Antibody Fv mutations against a mannitol PTS IIA component

The target is the bacterial PTS system D-mannitol-specific IIA component (Fru family): MTIFNAGNINLTTDANSVKDAIITVGKLLSDNGYVDVGYIDAMLKREGVISTYVGNGVAVPHGIAGSDGLIFKSGISLIRLPHGIKWSDDDEARIIIGIAGKDGTHMDILGKIAMVCSDEDNVEKLLNAESAEEIVKIFEEYEE

The starting Fv, with VH and VL each numbered sequentially: VH: QVQLQESGPGLVKPSQTLSLTCSFSGFSLATSPYSSGWIRQPSGKGLEWLAYIDFDDFTAYNPSLKSRLTISKDTSKNQVSLKITSVTAADTAVYFCAREEDVSYKYWGQGTLVTVSS VL: DIQMTQSTSSLSASVGDRVTITCRASQRIGNRLAWYQQKPGKAVKLLIYYASRLESGVPSRFSGSGSGTDYTLTISSLQQEDFATYFCQQSNFFRSTFGQGTKLEIK

Co-folded model of the target and the binder:
Amino acid sequence: MTIFNAGNINLTTDANSVKDAIITVGKLLSDNGYVDVGYIDAMLKREGVISTYVGNGVAVPHGIAGSDGLIFKSGISLIRLPHGIKWSDDDEARIIIGIAGKDGTHMDILGKIAMVCSDEDNVEKLLNAESAEEIVKIFEEYEE
Amino acid sequence: QVQLQESGPGLVKPSQTLSLTCSFSGFSLATSPYSSGWIRQPSGKGLEWLAYIDFDDFTAYNPSLKSRLTISKDTSKNQVSLKITSVTAADTAVYFCAREEDVSYKYWGQGTLVTVSS
Amino acid sequence: DIQMTQSTSSLSASVGDRVTITCRASQRIGNRLAWYQQKPGKAVKLLIYYASRLESGVPSRFSGSGSGTDYTLTISSLQQEDFATYFCQQSNFFRSTFGQGTKLEIK
């Protein structure tokens, strides 16, 4: 799967809230040509329905149903937050992965992310990675 | 007033496909953001999680059974369904559907017994 | 796969006893841990979610604790109606797993 691009990964950013984190990963997707800027609002609407936090400090923001028309091509963005942010009363996120899945591919992308990130050793590798290229390599090791 | 009711065949012959349906009342699958799952319990044994489907149609399956399981949702009928292919006596169990709220299964059906026997 | 282990399959106790049931995860689960009660002929009942939050309508003698990989359900003063089987469950990454269950018996 060639949706992991080092240009969409920012290891030096900061975010202070769920909304801020979602805007940041959505802006990476928009600035790099994956989505229209309106997709950011679709991502915020989707998080408002039910949280996209999945476990192990990982959240996976993506657009609400019906927002496919705002997606130009499939891809992900990723930010890492060294101190984490409270995603809900009981959940803290340190890795935020924005998802754009053209033509319904977001389900396959979510599945790959879950397979990688459900193993806490892989999450530790992501948290300790020294470059965006290293993060891409970690996800590519689980390509099928 | 959320209620879940399982419906199934009661008796299924080995090698056939087991089909189960969970009917919901007291809320709408079309407008509700919560998720649904299937859990089974063989007689005298523990609970075994089988499958999950969220409002976004994302699915997840028990890895040891994954090739045999299909979960689906029909929002127009307010139902969630599970199919298990190639059943054996090991699939004899009480089958529960359940509704997730706050990352836990808060609402459970009463269960339906399925016996796999020739 | 995250495995949940309840090392005690059955436990005998008397009304009024303080009872502790333990659950261990094969990896850290970020407190996404629930406890359920099951009695024969009854629907499964959620007791505790997010490791320590008491579900509405559950008596305050039930409490949950723990973090990381080790979690505990405590019944502070056992009542007659508390004799049942108790299951822990984790709910990370779209996949749930249950512990094997601990049956709480009289005496």
């Amino acid at each position: 799967m060639t949706i992991f691009n080092a240009g969409n990964i920012n290891l030096t950013t900061d975010a202070n809230s769920v909304k801020d984190a979602i805007i940041t990963v959505g802006k990476l997707l928009s600035d790099n040509g994956y989505v229209d800027v309106g997709y950011i609002d679709a991502m915020l609407k989707r998080e408002g329905v039910i949280s996209t936090y999945v476990g192990n400090g990982v959240a996976v923001p993506h657009g609400i149903a019906g927002s496919d028309g705002l997606i130009f091509k499939s891809g992900i963005s990723l930010i890492r937050l060294p101190h984490g942010i409270k995603w809900s009363d009981d959940d803290e996120a340190r890795i935020i992965i924005g998802i754009a899945g053209k033509d319904g591919t977001h389900m396959d992308i979510l599945g790959k992310i879950a397979m990688v990130c459900s193993d806490e050793d892989n999450v530790e590798k992501l948290l300790n990675a020294e470059s965006a290229e290293e993060i891409v390599k970690i996800f590519e090791e689980y390509e099928e | 007033q959320v209620q879940l009711q399982e419906s199934g065949p009661g008796l299924v012959k080995p090698s056939q496909t087991l089909s189960l349906t969970c009917s919901f009342s007291g809320f709408s699958l079309a407008t509700s953001p919560y998720s649904s799952g299937w859990i089974r319990q063989p007689s005298g044994k523990g609970l075994e999680w089988l499958a999950y489907i969220d409002f976004d149609d994302f699915t997840a399956y028990n890895p040891s059974l994954k090739s045999r399981l299909t979960i689906s949702k029909d929002t127009s009928k307010n139902q969630v369904s599970l199919k298990i292919t190639s059943v054996t006596a090991a699939d004899t169990a009480v089958y529960f559907c359940a509704r997730e709220e706050d990352v836990s299964y808060k609402y459970w059906g009463q269960g339906t017994l399925v016996t796999v026997s020739s | 796969d995250i495995q949940m282990t309840q090392s005690t399959s059955s436990l005998s106790a008397s009304v009024g006893d303080r009872v502790t049931i333990t659950c261990r995860a094969s990896q850290r689960i970020g407190n996404r841990l629930a406890w359920y009660q099951q009695k024969p002929g009854k629907a499964v009942k959620l007791l505790i979610y997010y490791a320590s939050r008491l579900e509405s309508g559950v008596p305050s003698r039930f409490s949950g604790s723990g973090s990381g990989t080790d979690y505990t359900l405590t019944i502070s003063s056992l009542q007659q109606e508390d004799f049942a089987t108790y299951f822990c469950q984790q709910s990370n990454f779209f996949r749930s797993t249950f512990g094997q269950g601990t049956k709480l018996e009289i005496k």

The structures and binding effects described here may be plausible, but they are computed rather than measured.

The first mutant pairs VL Tyr50Asn with VL Asn92Met and is expected to be a weaker binder than the starting design. VL Tyr50, in CDR-L2, rests against target Asp90 and hydrogen-bonds to Asp91, while VL Asn92, in CDR-L3, only grazes target Val54, Gly55 and Asn56. The mutant cannot be placed reliably, so loss of the tyrosine's reach is just one possible cause.

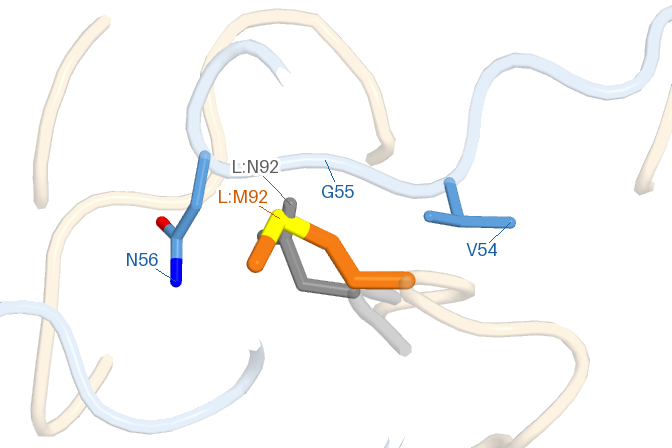
VL Asn92Met, with the old side chain in gray, the new one in orange, and target Val54, Gly55 and Asn56 in blue. Each close-up shows one of several predicted models, with close polar atoms joined by dashes; only those that persist from model to model count as bonds in the text.

With VL Asn92Thr alone, the modelled interaction is about the same. Threonine just brushes target Val54, suggesting that the asparagine contributes little at this stage. The starting design remains the running best.

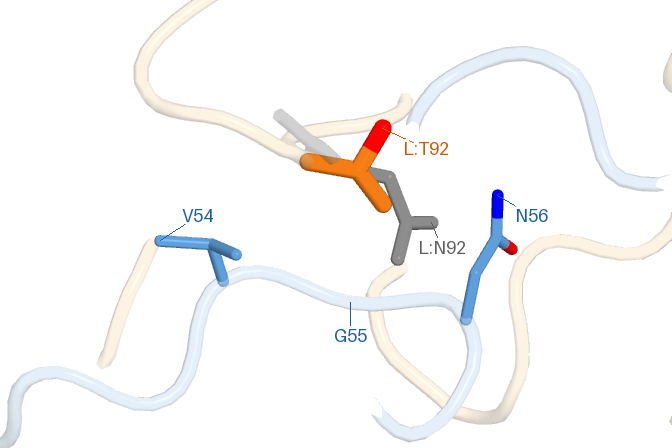
VL Asn92Thr beside target Val54, Gly55 and Asn56.

VL Arg32Ala, in CDR-L1, makes the modelled interaction much weaker. The arginine lies against target Tyr53 and forms a salt bridge with Asp91. Alanine has neither the length nor the charge for this, which probably explains why no dependable binding arrangement emerges.

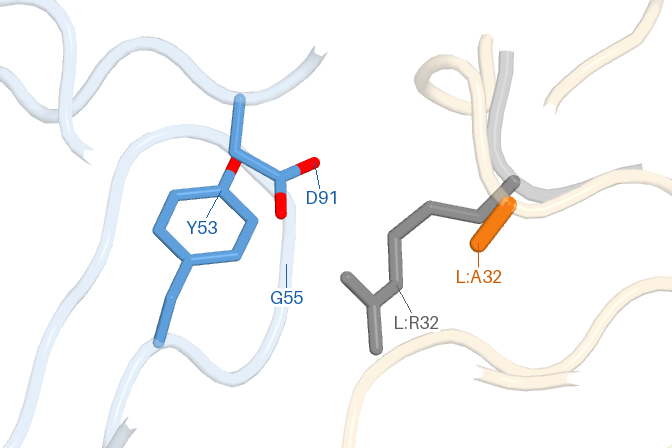
VL Arg32Ala laid onto the earlier design's pose, with target Tyr53, Gly55 and Asp91.

When VL Arg32Lys is combined with VL Phe93His, the modelled interface deteriorates sharply. VL Phe93, in CDR-L3, makes a backbone-to-backbone hydrogen bond with target Val54 and nestles between the Val54–Asn56 loop and helix residues Ala114, Cys117 and Ser118. Histidine may be too polar there, and lysine keeps arginine's charge without its flat guanidinium group. The mutant's placement is uncertain, and the effects cannot be separated.

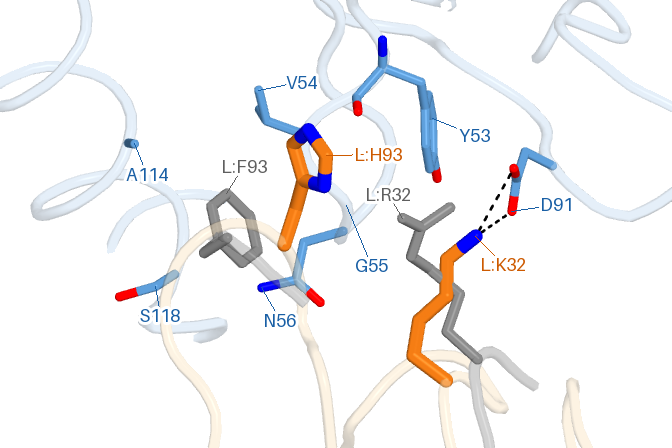
VL Phe93His and VL Arg32Lys with target Tyr53 to Asn56, Asp91, Ala114 and Ser118.

The VH Phe58Ala mutant is expected to be a weaker binder. In the running best, this CDR-H2 ring covers Met107 and Leu110 on a target helix. A methyl group would presumably leave that hydrophobic patch poorly covered, although the mutant's geometry is too uncertain to confirm it.

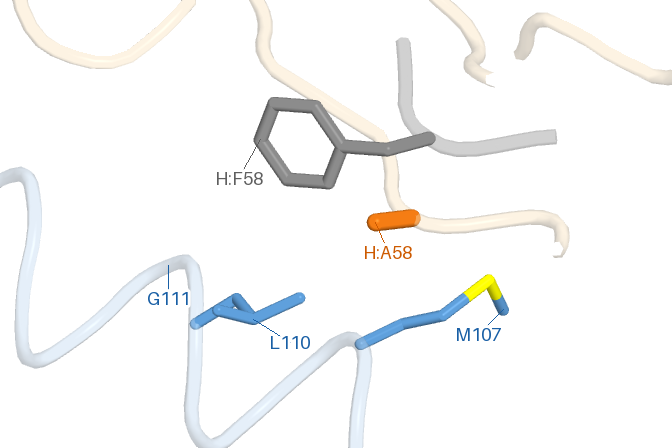
VH Phe58Ala near target Met107, Leu110 and Gly111.

VH Tyr34Met together with VL Arg32Leu gives a much weaker modelled interaction. VH Tyr34, in CDR-H1, only skims target Ile50, whereas leucine at VL 32 cannot form the salt bridge to target Asp91. No trustworthy complex is obtained. Losing the arginine seems the likelier cause, given VL Arg32Ala, but the methionine may contribute.

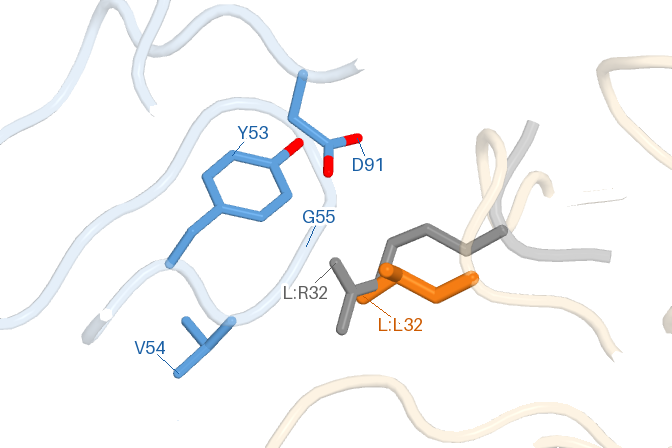
VL Arg32Leu with target Tyr53, Val54, Gly55 and Asp91.

With VH Asp56Glu, in CDR-H2, the modelled interface improves greatly. The aspartate already forms a salt bridge with target Arg46. Glutamate keeps it, packs against that arginine and adds a hydrogen bond to target His62. The extra methylene apparently lets the same charge reach a further partner. This mutant becomes the running best.

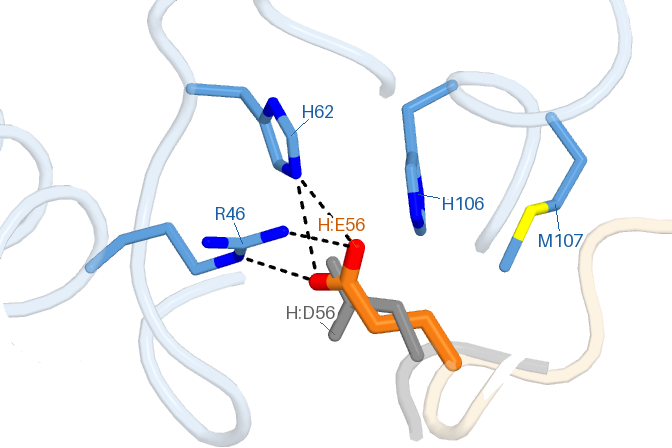
VH Asp56Glu among target Arg46, His62, His106 and Met107.

Adding VH Pro33Asp, in CDR-H1, is expected to give a weaker binder. Proline and aspartate both sit against target Val49 and Ile50, so the contacts alone do not explain the difference. A charge beside hydrophobic side chains may be costly, or the loop may miss proline's rigidity.

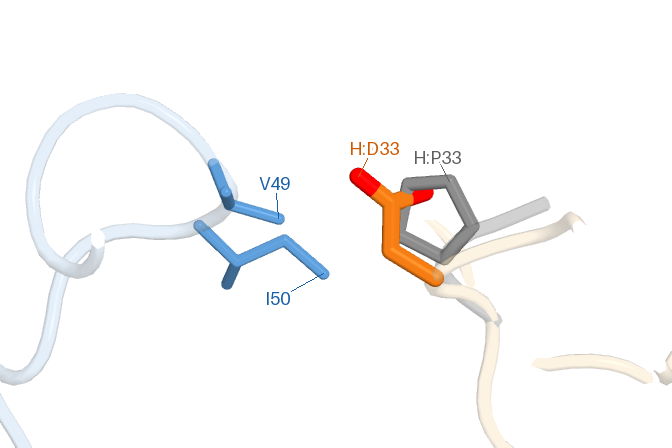
VH Pro33Asp against target Val49 and Ile50.

The next mutant carries VL Arg32Thr and VL Asn92Asp, and its modelled interaction gets much weaker. Threonine is probably too short to replace arginine against target Tyr53 and offers Asp91 no countercharge, while the aspartate adds an acid where contact with the target's Val54–Asn56 loop was marginal. Without a reliable structure, neither mutation's share is clear.

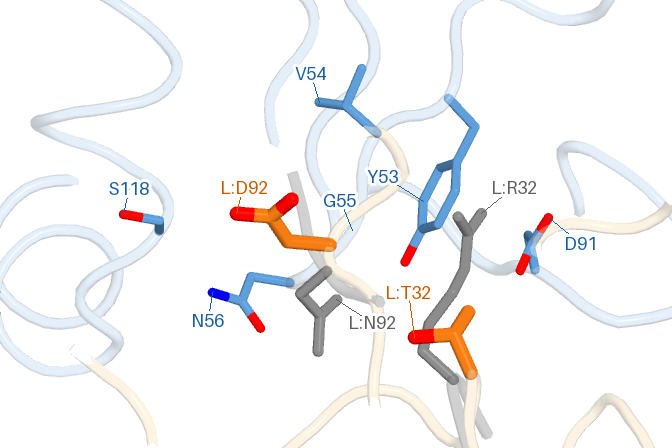
VL Arg32Thr and VL Asn92Asp laid onto the earlier design's pose, with target Tyr53 to Asn56, Asp91 and Ser118.

VL Asn31Arg with VL Arg53Asp leaves the modelled interaction essentially unchanged. At VL 31, in CDR-L1, a hydrogen bond to the backbone of target Asp90 gives way to packing and a salt bridge with that residue. At VL 53, in CDR-L2, a salt bridge to the same aspartate is replaced by a nearby like charge. Gain and loss plausibly cancel, and neither mutation is kept.

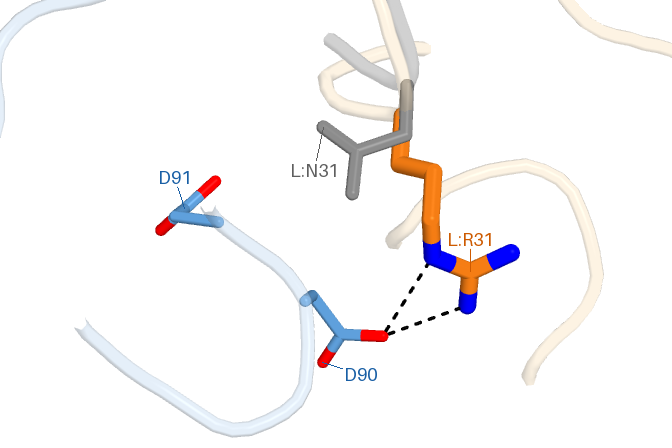
VL Asn31Arg beside target Asp90 and Asp91.

A mutant with VL Asn31Lys and VL Arg95Ile is expected to be a stronger binder. The lysine trades the hydrogen bond to target Asp90's backbone for packing against that residue, bringing positive charge near an acidic loop. In CDR-L3, VL Arg95 makes only glancing contact with target Met115, and isoleucine has no consistent target partner. These modest changes do not clearly explain the gain or show which mutation supplies it. Both are carried forward.

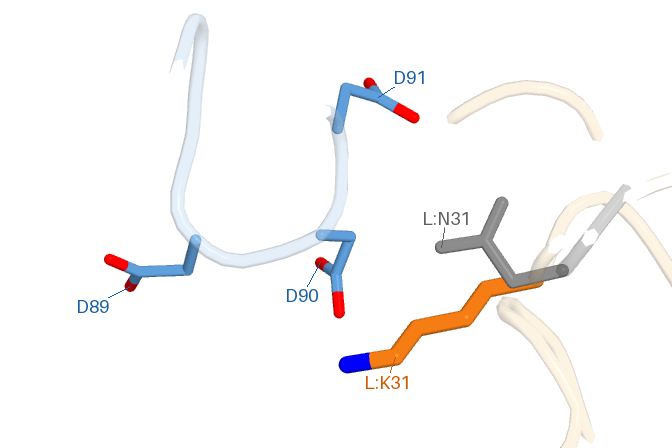
VL Asn31Lys with target Asp89, Asp90 and Asp91.

On introducing VH Glu56Tyr and VL Gln27Lys, the modelled interface deteriorates severely. The glutamate engages target Arg46 and His62, and tyrosine cannot replace its salt bridge. VL Gln27, in CDR-L1, hydrogen-bonds to the backbone of target Ser118 and Glu120 and leans on Glu120, a role that may suit an amide better than lysine. The mutant has no well-defined placement, and either mutation could be responsible.

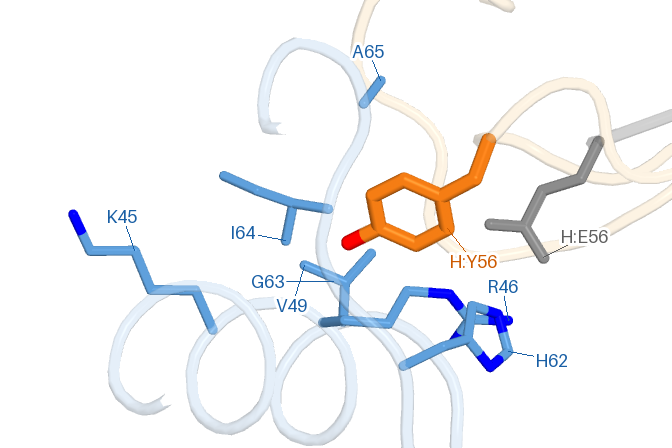
VH Glu56Tyr with target residues including Arg46, Val49 and His62.

With VH Ala60Ile and VL Phe93Leu, the modelled interaction gets stronger. VH Ala60, in CDR-H2, has no steady contact, but isoleucine reaches the hydrophobic side chain of target Met115. VL Leu93 keeps the backbone hydrogen bond to target Val54 and all the ring's packing partners except Val58. Nearby, VL Arg32 gains contact with target Gly55, VL Tyr50 regains its hydrogen bond to target Asp91, and VL Asn92 shifts its hydrogen bond with target Asn56 to that residue's backbone. VL Lys31 loses its packing against target Asp90. Both mutations enter the running best.

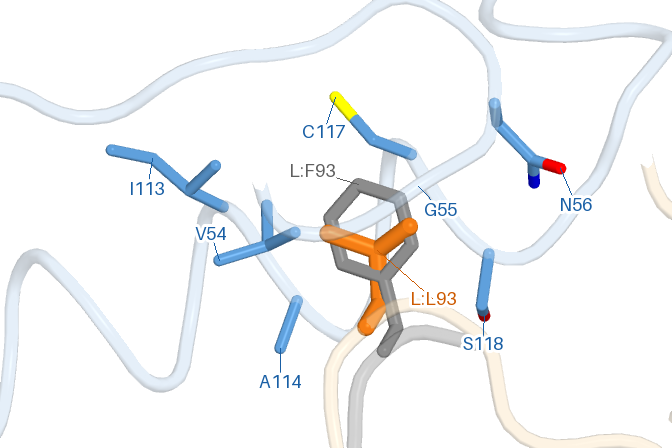
VL Phe93Leu with target Val54 to Asn56, Ile113, Ala114, Cys117 and Ser118.

The reversion VL Leu93Phe is expected to be a weaker binder. The ring recovers target Val58, but VH Phe55 loses target Ile50, VL Arg32 loses target Gly55, and VL Asn92 switches its hydrogen bond back off the Asn56 backbone. This isolates a benefit from leucine, whose smaller bulk may let the rest of the Fv settle better. Leucine stays.

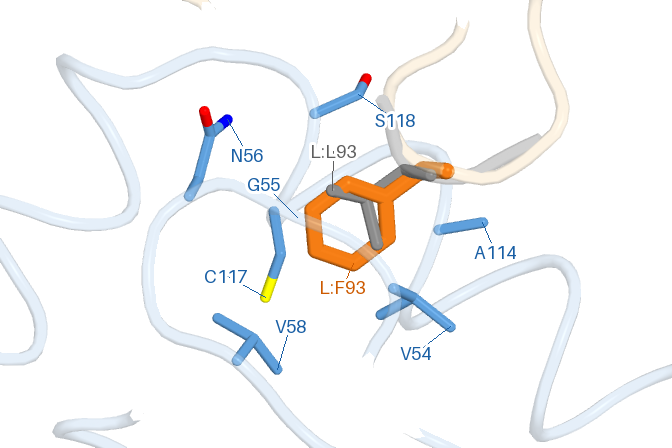
VL Leu93Phe with target Val54 to Asn56, Val58, Ala114, Cys117 and Ser118.

For VH Asp57Trp with VH Phe58Leu, both in CDR-H2, the modelled interaction gets weaker. Despite its size, tryptophan hardly reaches target Met107, just like the aspartate. Leucine retains target Met107 and Leu110 but misses Gly111. Also lost are the packing of VH Phe55 against target Ile50, that of VL Phe94 against target Leu110, and the hydrogen bond from VL Tyr50 to target Asp91, suggesting a looser fit overall.

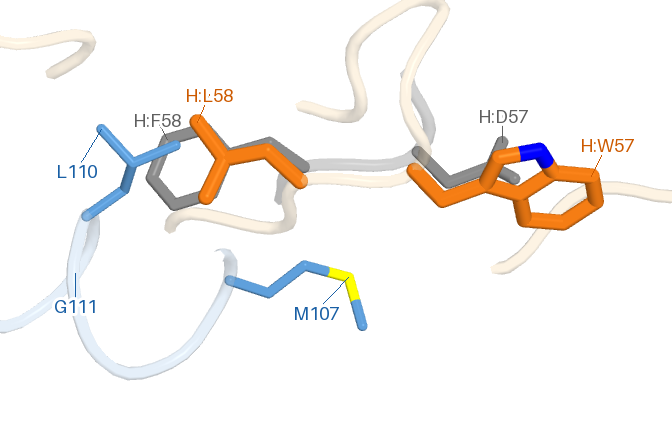
VH Phe58Leu and VH Asp57Trp near target Met107, Leu110 and Gly111.

The overall best design carries VH Asp56Glu, VH Ala60Ile, VL Asn31Lys, VL Phe93Leu and VL Arg95Ile. It is expected to be a much stronger binder than the starting Fv, and its interface is modelled with confidence.

Its sequence is: VH: QVQLQESGPGLVKPSQTLSLTCSFSGFSLATSPYSSGWIRQPSGKGLEWLAYIDFEDFTIYNPSLKSRLTISKDTSKNQVSLKITSVTAADTAVYFCAREEDVSYKYWGQGTLVTVSS VL: DIQMTQSTSSLSASVGDRVTITCRASQRIGKRLAWYQQKPGKAVKLLIYYASRLESGVPSRFSGSGSGTDYTLTISSLQQEDFATYFCQQSNLFISTFGQGTKLEIK

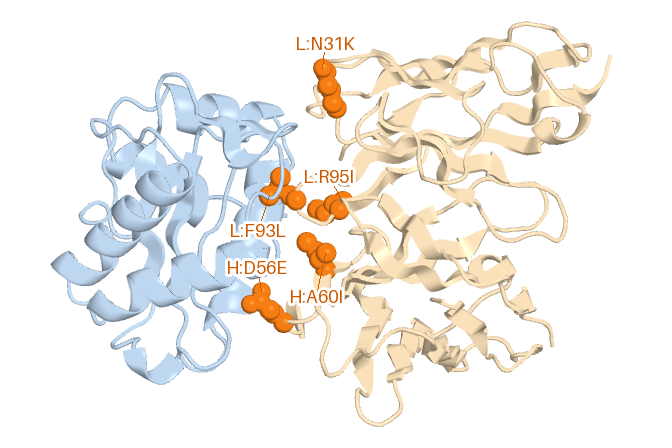
The whole final complex, with the target in pale blue, the binder in pale orange and side chains that differ from the start as orange spheres.

Against this target, the predictions favor well-placed charges around hydrophobic contacts of the proper size. VH 56 does best with glutamate, an acid long enough to engage both target Arg46 and His62. VL 32 favors arginine against target Tyr53 and Asp91, with VL Tyr50 and VL Arg53 meeting the same acidic loop and the VL Gln27 amide bonding to the target backbone at Ser118 and Glu120. For packing, the predictions prefer leucine to phenylalanine at VL 93 and retain the VH Phe58 ring over target Met107 and Leu110. VH Pro33 and VH Phe55 cover target Val49 and Ile50, VL Phe94 meets target Val54, Leu110 and Ala114, and VH Ile60 reaches target Met115, though its separate contribution is untested. The predictions argue against replacing VL Arg32, shrinking VH Phe58 or putting an acid at VH 33 and, on the weaker evidence of paired mutations, against removing the charge at VH 56 or making VL 93 polar.